Mutating a minibinder against a bacterial nucleotidyl transferase domain protein

The target is a polymerase nucleotidyl transferase domain-containing protein from bacteria.

Target sequence: MANPLLDIPPDHLQIVRYILQKHVPQYEVWAFGSRVKGTTKKYSDLDLCVISDSPLDFSIVGAMADDFSDSDLPWKVDIVDWATTSESFRKIIEHNKVVVQQRQI

Starting binder: QIYWDGMTPEEYRLYHFGQLESAVNFSLANLDILPPRLKRLFRRLYRRGFLTRFFDRMIEDAARRYGLPEEKARALRREVRRRLFEIFEGQ

Computed backbone of the complex, before any changes:
């Protein structure tokens, strides 16, 4: 069983990782959706899931979304909160994911 | 705004319903933990029907846009009503 590739240019991935480290450094973050499944179009959204144990602070998510919107990324970044995600959608996310940020020790 | 790309019709619907459901639940969770001053304000909005209409519109718009099953949209609207009552009128 092969791991799916994350279909993001390295310079864009660096921007993504910087913003994640700034706002949610303690959390593991997964990429999922079209950019992991290999069905990406040029402007497809990047779907990220923050692996939270309890609902993320809405102000943190808002500030992170603002940074993504203000960045040079040419596509939208959608943030999903694991803690508020249903079991059925969790299975969809888990099926084809790439870890883009490891939990800090 | 082309949402169907690279997915089967079933994958498209499941994906977008999951995104909608997660967003709704995130919003409800944040309403539940509002500081007391803000919670009193939002309770007034809830009692006037504003919050219920807000979530109904969000769900109905997404259901129309992505072709979500009516039964799932209806069930999500019922869950929103249950949660809003619990948050603002529960003990």
């Amino acid at each position: 069983m092969a791991n799916p590739l994350l279909d993001i240019p390295p310079d864009h991935l660096q921007i993504v990782r910087y913003i994640l480290q700034k706002h949610v450094p303690q959390y593991e973050v997964w990429a999922f959706g079209s950019r992991v499944k290999g069905t990406t179009k040029k402007y497809s959204d990047l779907d990220l899931c923050v692996i939270s144990d309890s609902p993320l602070d809405f102000s943190i998510v808002g500030a992170m979304a603002d940074d993504f919107s203000d960045s040079d990324l040419p596509w939208k970044v959608d943030i999903v909160d694991w803690a508020t995600t249903s079991e059925s959608f969790r299975k969809i996310i888990e099926h084809n994911k790439v870890v883009v940020q490891q939990r800090q020790i | 705004q082309i949402y169907w790309d690279g997915m089967t019709p079933e994958e498209y619907r499941l994906y977008h319903f999951g995104q909608l459901e997660s967003a709704v639940n995130f919003s409800l969770a944040n309403l539940d933990i509002l500081p007391p001053r803000l919670k009193r304000l939002f309770r007034r909005l809830y009692r006037r029907g504003f919050l219920t209409r807000f979530f109904d519109r969000m769900i109905e718009d997404a259901a129309r846009r992505y072709g979500l099953p009516e039964e799932k949209a209806r069930a999500l609207r019922r869950e929103v009503r249950r949660r809003l009552f619990e948050i603002f009128e529960g003990q």

Every structure and every effect on binding described here comes from computation, not from experiment.

Q: In the binder's first helix, F26 rests against the target's L56, F58, V61 and D81. F26->E: keep or toss, binding-wise?

A: Toss; predicted binding is far worse, and the mutant cannot be placed reliably on the target. A charged carboxylate is probably a poor substitute for an aromatic ring in this largely hydrophobic patch.

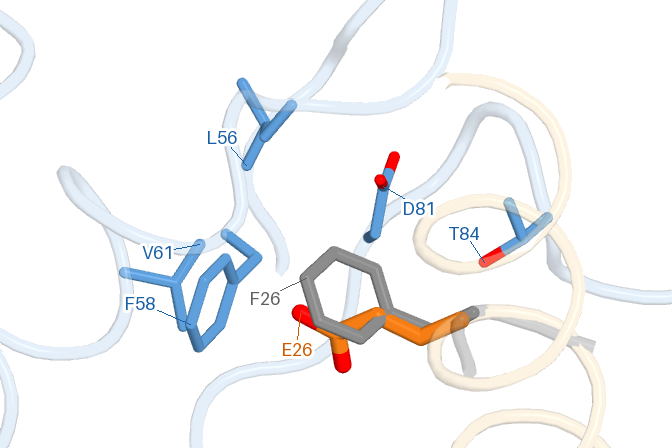
F26->E is shown with the old side chain in gray, the new one in orange, and target residues L56, F58, V61, D81 and T84 in blue. Each close-up shows one of several predicted models, with close polar atoms joined by dashes; the text goes by what most predictions agree on, which may be fewer bonds.

Q: G18, in the same helix, only grazes the target's F89. Is the G18->Y mutant a stronger or weaker binder than the starting design?

A: Much weaker, by prediction, with no dependable binding arrangement. The helix may pass too close to the target here to fit a ring.

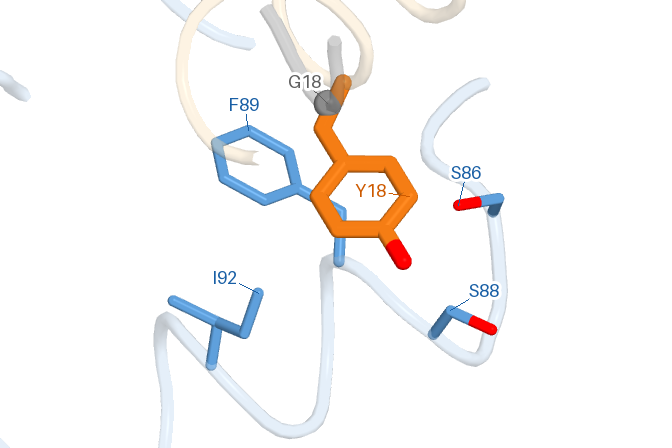
G18->Y is shown with target residues S86, S88, F89 and I92.

Q: The binder's W4 lies in a loop and makes no lasting contact with the target. Suppose W4->P is introduced. What happens to binding?

A: It is predicted to improve, so this mutant becomes the incumbent, the best design so far and the base for further mutations. P4 makes no lasting contact either, though the binder's Y15 now leans on the target's I92. The benefit seems indirect, perhaps from shedding a bulky side chain.

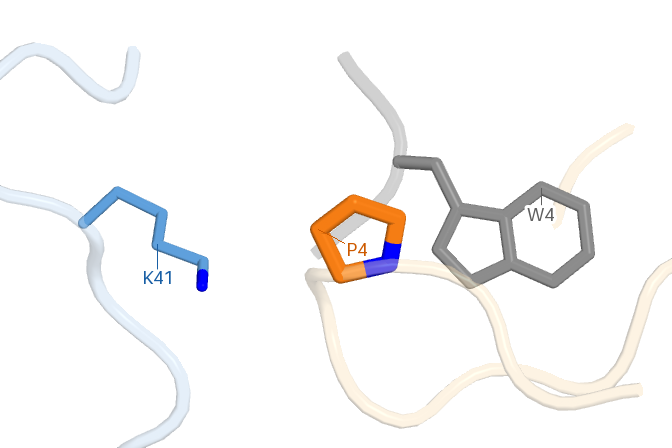
W4->P is shown with target residue K41.

Q: The binder's loop residue D5 lies against the target's S34 and forms a backbone hydrogen bond with its T39. Does D5->G weaken binding?

A: Yes, predicted binding drops sharply, and no convincing complex forms. Glycine removes the side chain and adds flexibility, which may unsettle the loop beside the target's T39.

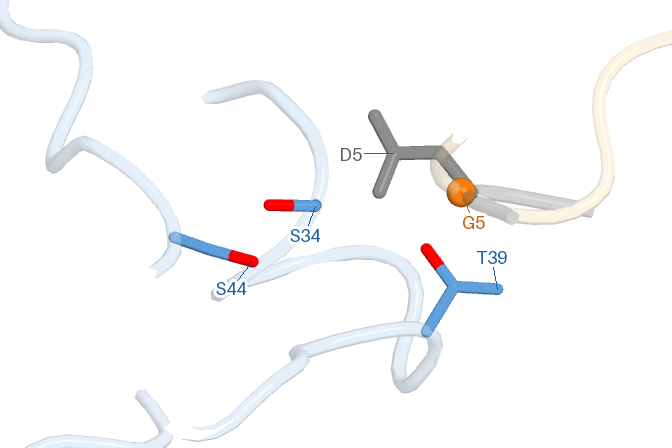
D5->G is shown with target residues S34, T39 and S44.

Q: Next along the binder's loop, G6 just brushes the target's T39. G6->Y: keep or toss?

A: Toss; modelled binding is far worse, and the binder's position becomes uncertain. The loop may need a backbone shape that glycine adopts easily, or may lack room for tyrosine.

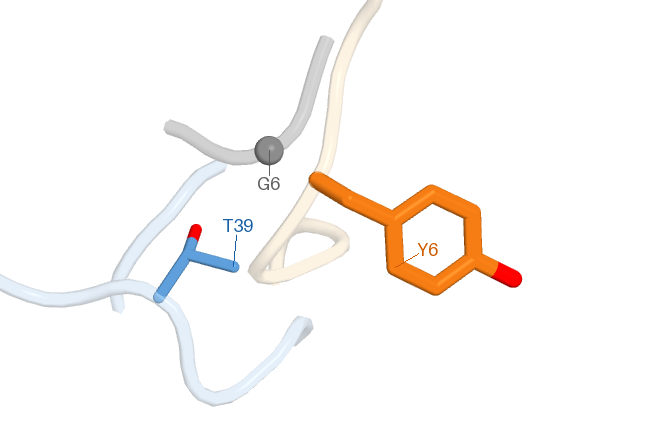
G6->Y is shown with target residue T39.

Q: With P4 in place, the binder's helical G18 still skims the target's F89. On this background, is G18->Y stronger or weaker than the incumbent?

A: Much weaker in the prediction, again without a reliable fit. The loop mutation apparently does nothing to make room at position 18.

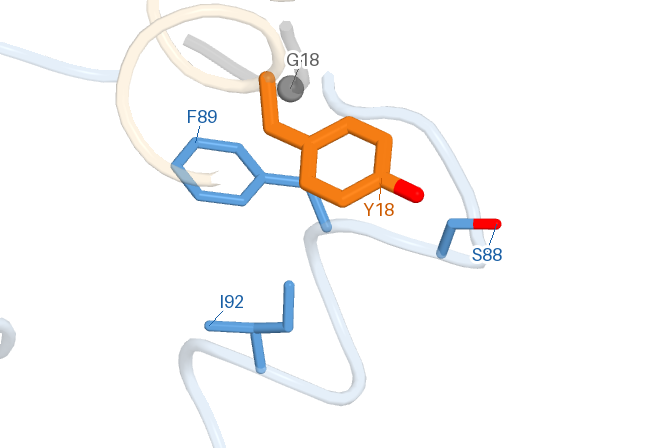
G18->Y is shown with target residues S88, F89 and I92.

Q: The binder's loop residue D5 meets the target's S34 and T39, while its helical F26 nestles among the target's L56, F58, V61, D81 and T84. Suppose D5->S and F26->H are introduced together. What happens to binding?

A: It is expected to weaken greatly, and no clear bound arrangement emerges. Histidine is smaller and more polar than phenylalanine, and serine lacks aspartate's charge. Either mutation could be responsible, or both.

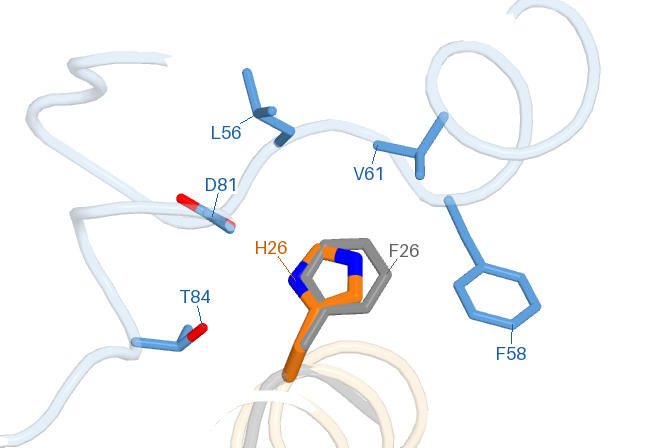
F26->H is shown with target residues L56, F58, V61, D81 and T84.

Q: From the binder's first helix, Q19 hydrogen-bonds to the target's D47 and lies against its F89. Does Q19->N weaken binding?

A: Yes, the computed loss is large, and the complex is no longer well defined. Asparagine keeps the amide but is one carbon shorter, so it may fall short of the target's D47.

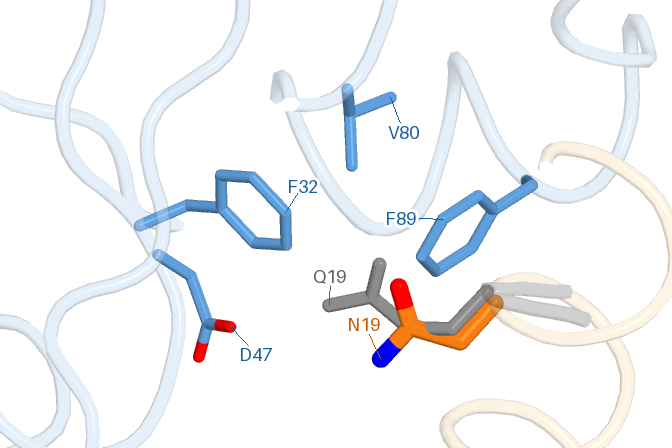
Q19->N is shown with target residues F32, D47, V80 and F89.

Q: The binder's helical G18 has only glancing contact with the target's F89. G18->A: keep or toss?

A: Toss; predicted binding falls steeply, with no trustworthy placement. Alanine usually suits a helix better than glycine, so this suggests that even a methyl group crowds the site.

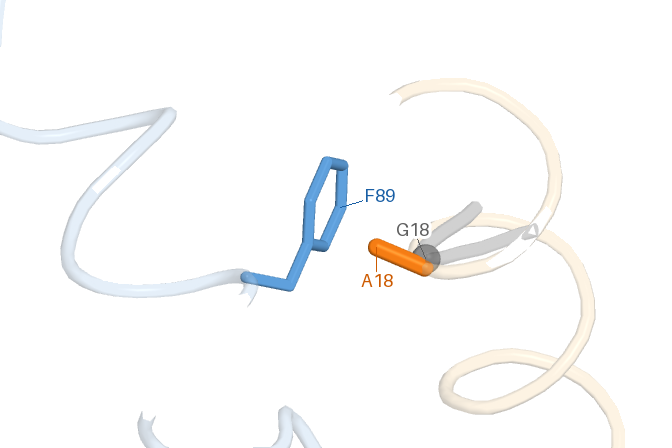
G18->A is shown with target residue F89.

Q: In the binder's first helix, S27 has no regular target partner, while N30 hydrogen-bonds to the target's backbone at L56 and F58 and rests on F58. Is the mutant with S27->L and N30->D stronger or weaker than the incumbent?

A: Far weaker, as modelled, and its contacts are too uncertain to read. Aspartate lacks the amide NH2 that can donate hydrogen bonds to backbone carbonyls. That is a plausible cause, but its effect cannot be separated from the leucine's.

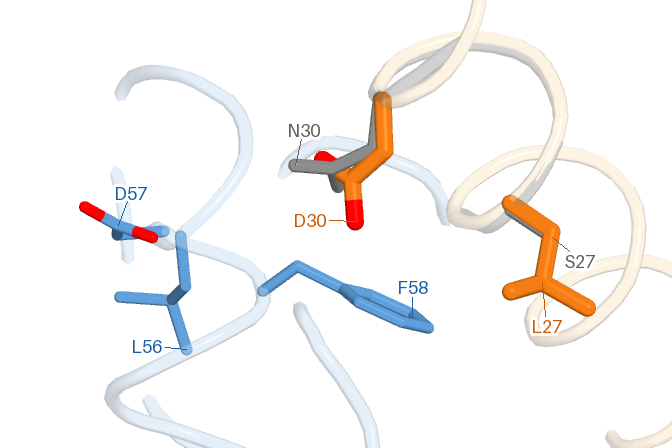
S27->L and N30->D are shown with target residues L56, D57 and F58.

Q: The binder's helical Q19 reaches the target's D47 with a hydrogen bond and touches its F89. Suppose Q19->K is introduced. What happens to binding?

A: It is predicted to improve, and K19 joins P4 in the incumbent. Lysine forms salt bridges with the target's D47 and D78 and lies along its D78 and F89, while the binder's Y15 settles against that same D47.

Some contacts disappear: the binder's E21 and S22 lose hydrogen bonds to the target's S86 and T85, respectively, and the binder's N25 leaves the target's T84. Bringing a long, positive side chain to the acidic pair probably outweighs those losses.

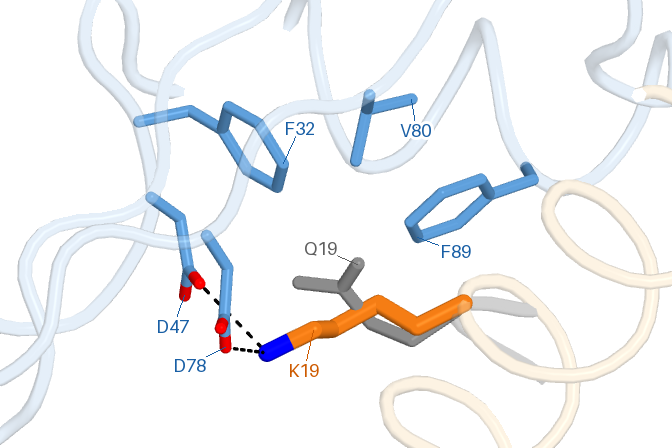
Q19->K is shown with target residues F32, D47, D78, V80 and F89.

Q: The binder's helical F26 remains seated among the target's L56, F58, V61, D81 and T84. Does F26->Y weaken binding?

A: Yes, it is predicted to. Tyrosine keeps those neighbours, adds the target's P55, and hydrogen-bonds to the target's backbone at L56, D57 and F58. However, the binder's Y15 loses touch with the target's I92. Burying the hydroxyl may cost more than its hydrogen bonds repay, or may nudge the helix out of position.

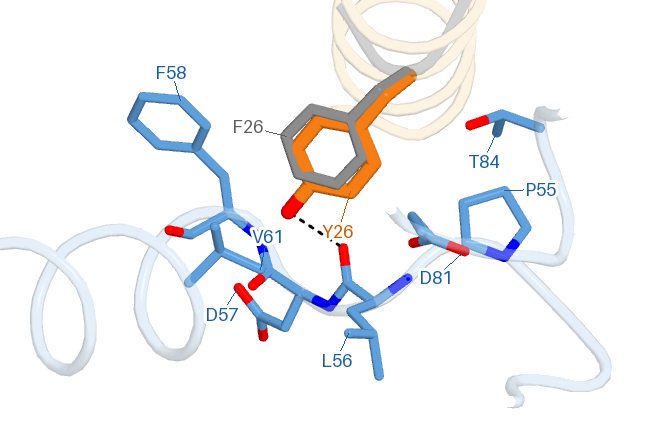
F26->Y is shown with target residues P55, L56, D57, F58, V61, D81 and T84.

Q: L14, in the binder's first helix, makes only faint contact with the target's I92. L14->A: keep or toss?

A: Keep; computed binding improves, and the incumbent now carries A14 too. Alanine touches the target's I92 just as faintly, so the contacts do not explain the gain. A small, helix-friendly residue may simply sit more easily at this edge.

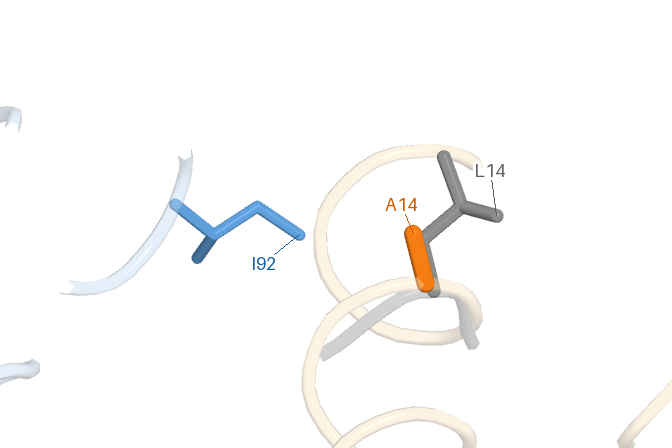
L14->A is shown with target residue I92.

Q: The binder's helical K19 forms salt bridges with the target's D47 and D78 and rests on its D78 and F89. Is K19->N stronger or weaker than the incumbent?

A: Much weaker, by prediction, with no settled place on the target. Asparagine has neither lysine's length nor its charge, and probably cannot engage the acidic pair.

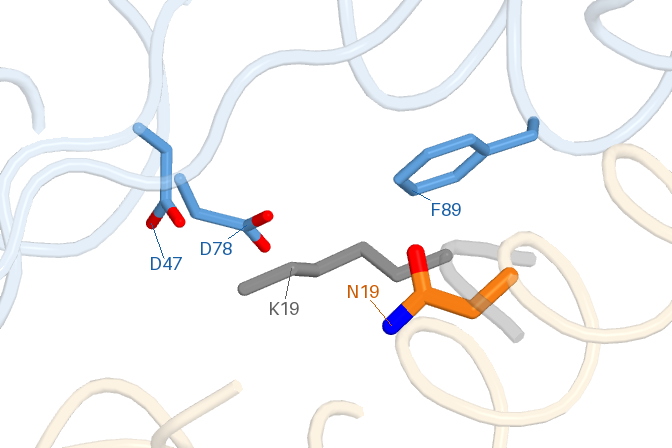
K19->N is shown with target residues D47, D78 and F89.

Q: The binder's loop residue P4 has no persistent target contact. Suppose P4->E is introduced. What happens to binding?

A: Little change is predicted, so the incumbent keeps P4. Glutamate only brushes the target's T39 and K41. Since it serves about as well as proline, the earlier gain may owe more to removing tryptophan than to stiffening the loop.

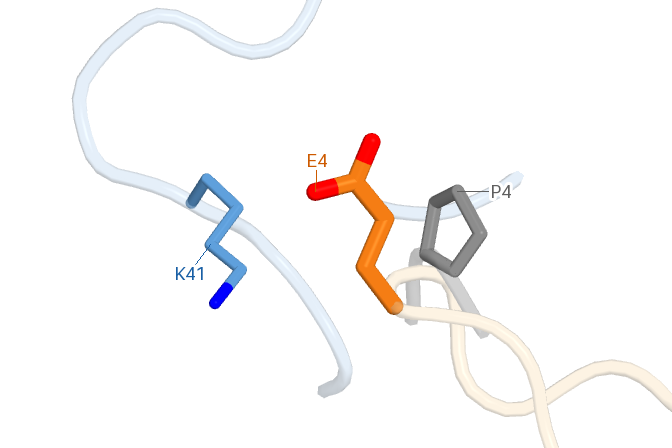
P4->E is shown with target residue K41.

Q: Neither Y3 in the binder's loop nor I33 in its first helix consistently touches the target. Do Y3->G and I33->M together weaken binding?

A: No, they strengthen predicted binding, and both enter the incumbent. G3 still has no stable contact, while M33 just reaches the target's P55 and L56. Flexible methionine may extend the hydrophobic contact a little, but neither mutation is tested alone, so neither can take the credit.

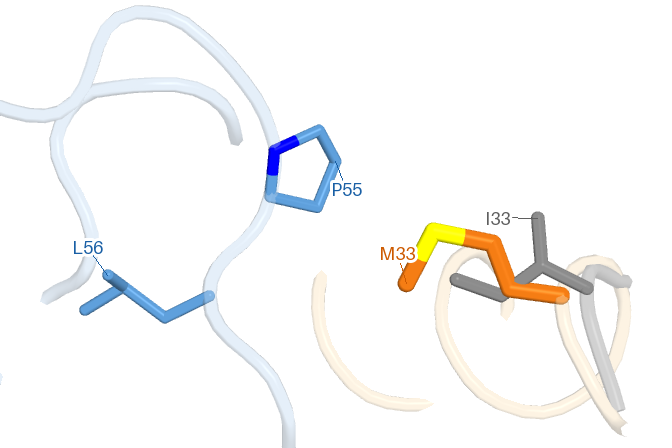
I33->M is shown with target residues P55 and L56.

Q: On the binder's first helix, F26 presses against the target's L56, F58, V61, D81 and T84. F26->R: keep or toss?

A: Toss; modelled binding is far worse. Arginine retains the target's V61, D81 and T84 but gives up its L56 and F58. Elsewhere, the binder's S22 gains a hydrogen bond to the target's T84, and the binder's K19 no longer lies snugly against the target's D78. A charged chain apparently cannot cover this patch as the ring does.

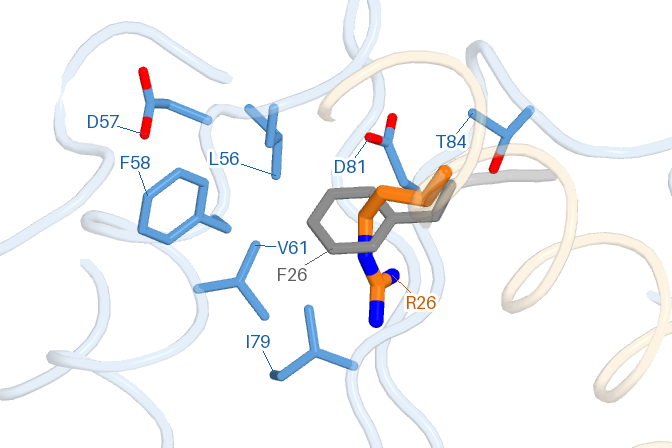
F26->R is shown with target residues L56, D57, F58, V61, I79, D81 and T84.

The best design in the series carries Y3->G, W4->P, L14->A, Q19->K and I33->M. It is predicted to bind far better than the starting design, with a confidently modelled interface.

Final binder: QIGPDGMTPEEYRAYHFGKLESAVNFSLANLDMLPPRLKRLFRRLYRRGFLTRFFDRMIEDAARRYGLPEEKARALRREVRRRLFEIFEGQ

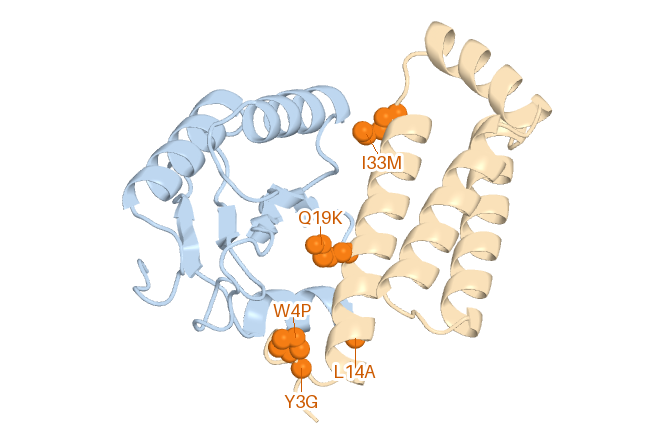
The final complex is shown with the target in pale blue, the binder in pale orange, and side chains that differ from the start as orange spheres.

Against this target, the predictions favor an interface carried mainly by the binder's first helix. Position 26 calls for a nonpolar aromatic ring against the target's L56, F58 and V61: phenylalanine does best, tyrosine worse, and charged residues far worse. Position 19 calls for a long, positive side chain that reaches the target's D47 and D78, with lysine preferred to glutamine and asparagine best avoided.

The binder's Y15, never varied here, lies against the target's F32, G33 and I92 and hydrogen-bonds to its D47. The binder's S22 meets the target's T84 and T85, and the binder's A29 rests on the target's P55. The binder's N30 bonds to the target's backbone and looks worth retaining, although it is changed only as part of a pair.

The predictions also favor leaving the binder's D5, G6 and G18 alone, with even alanine disfavored at 18. At the margins, they prefer alanine to leucine at 14, and proline or glutamate to tryptophan at 4.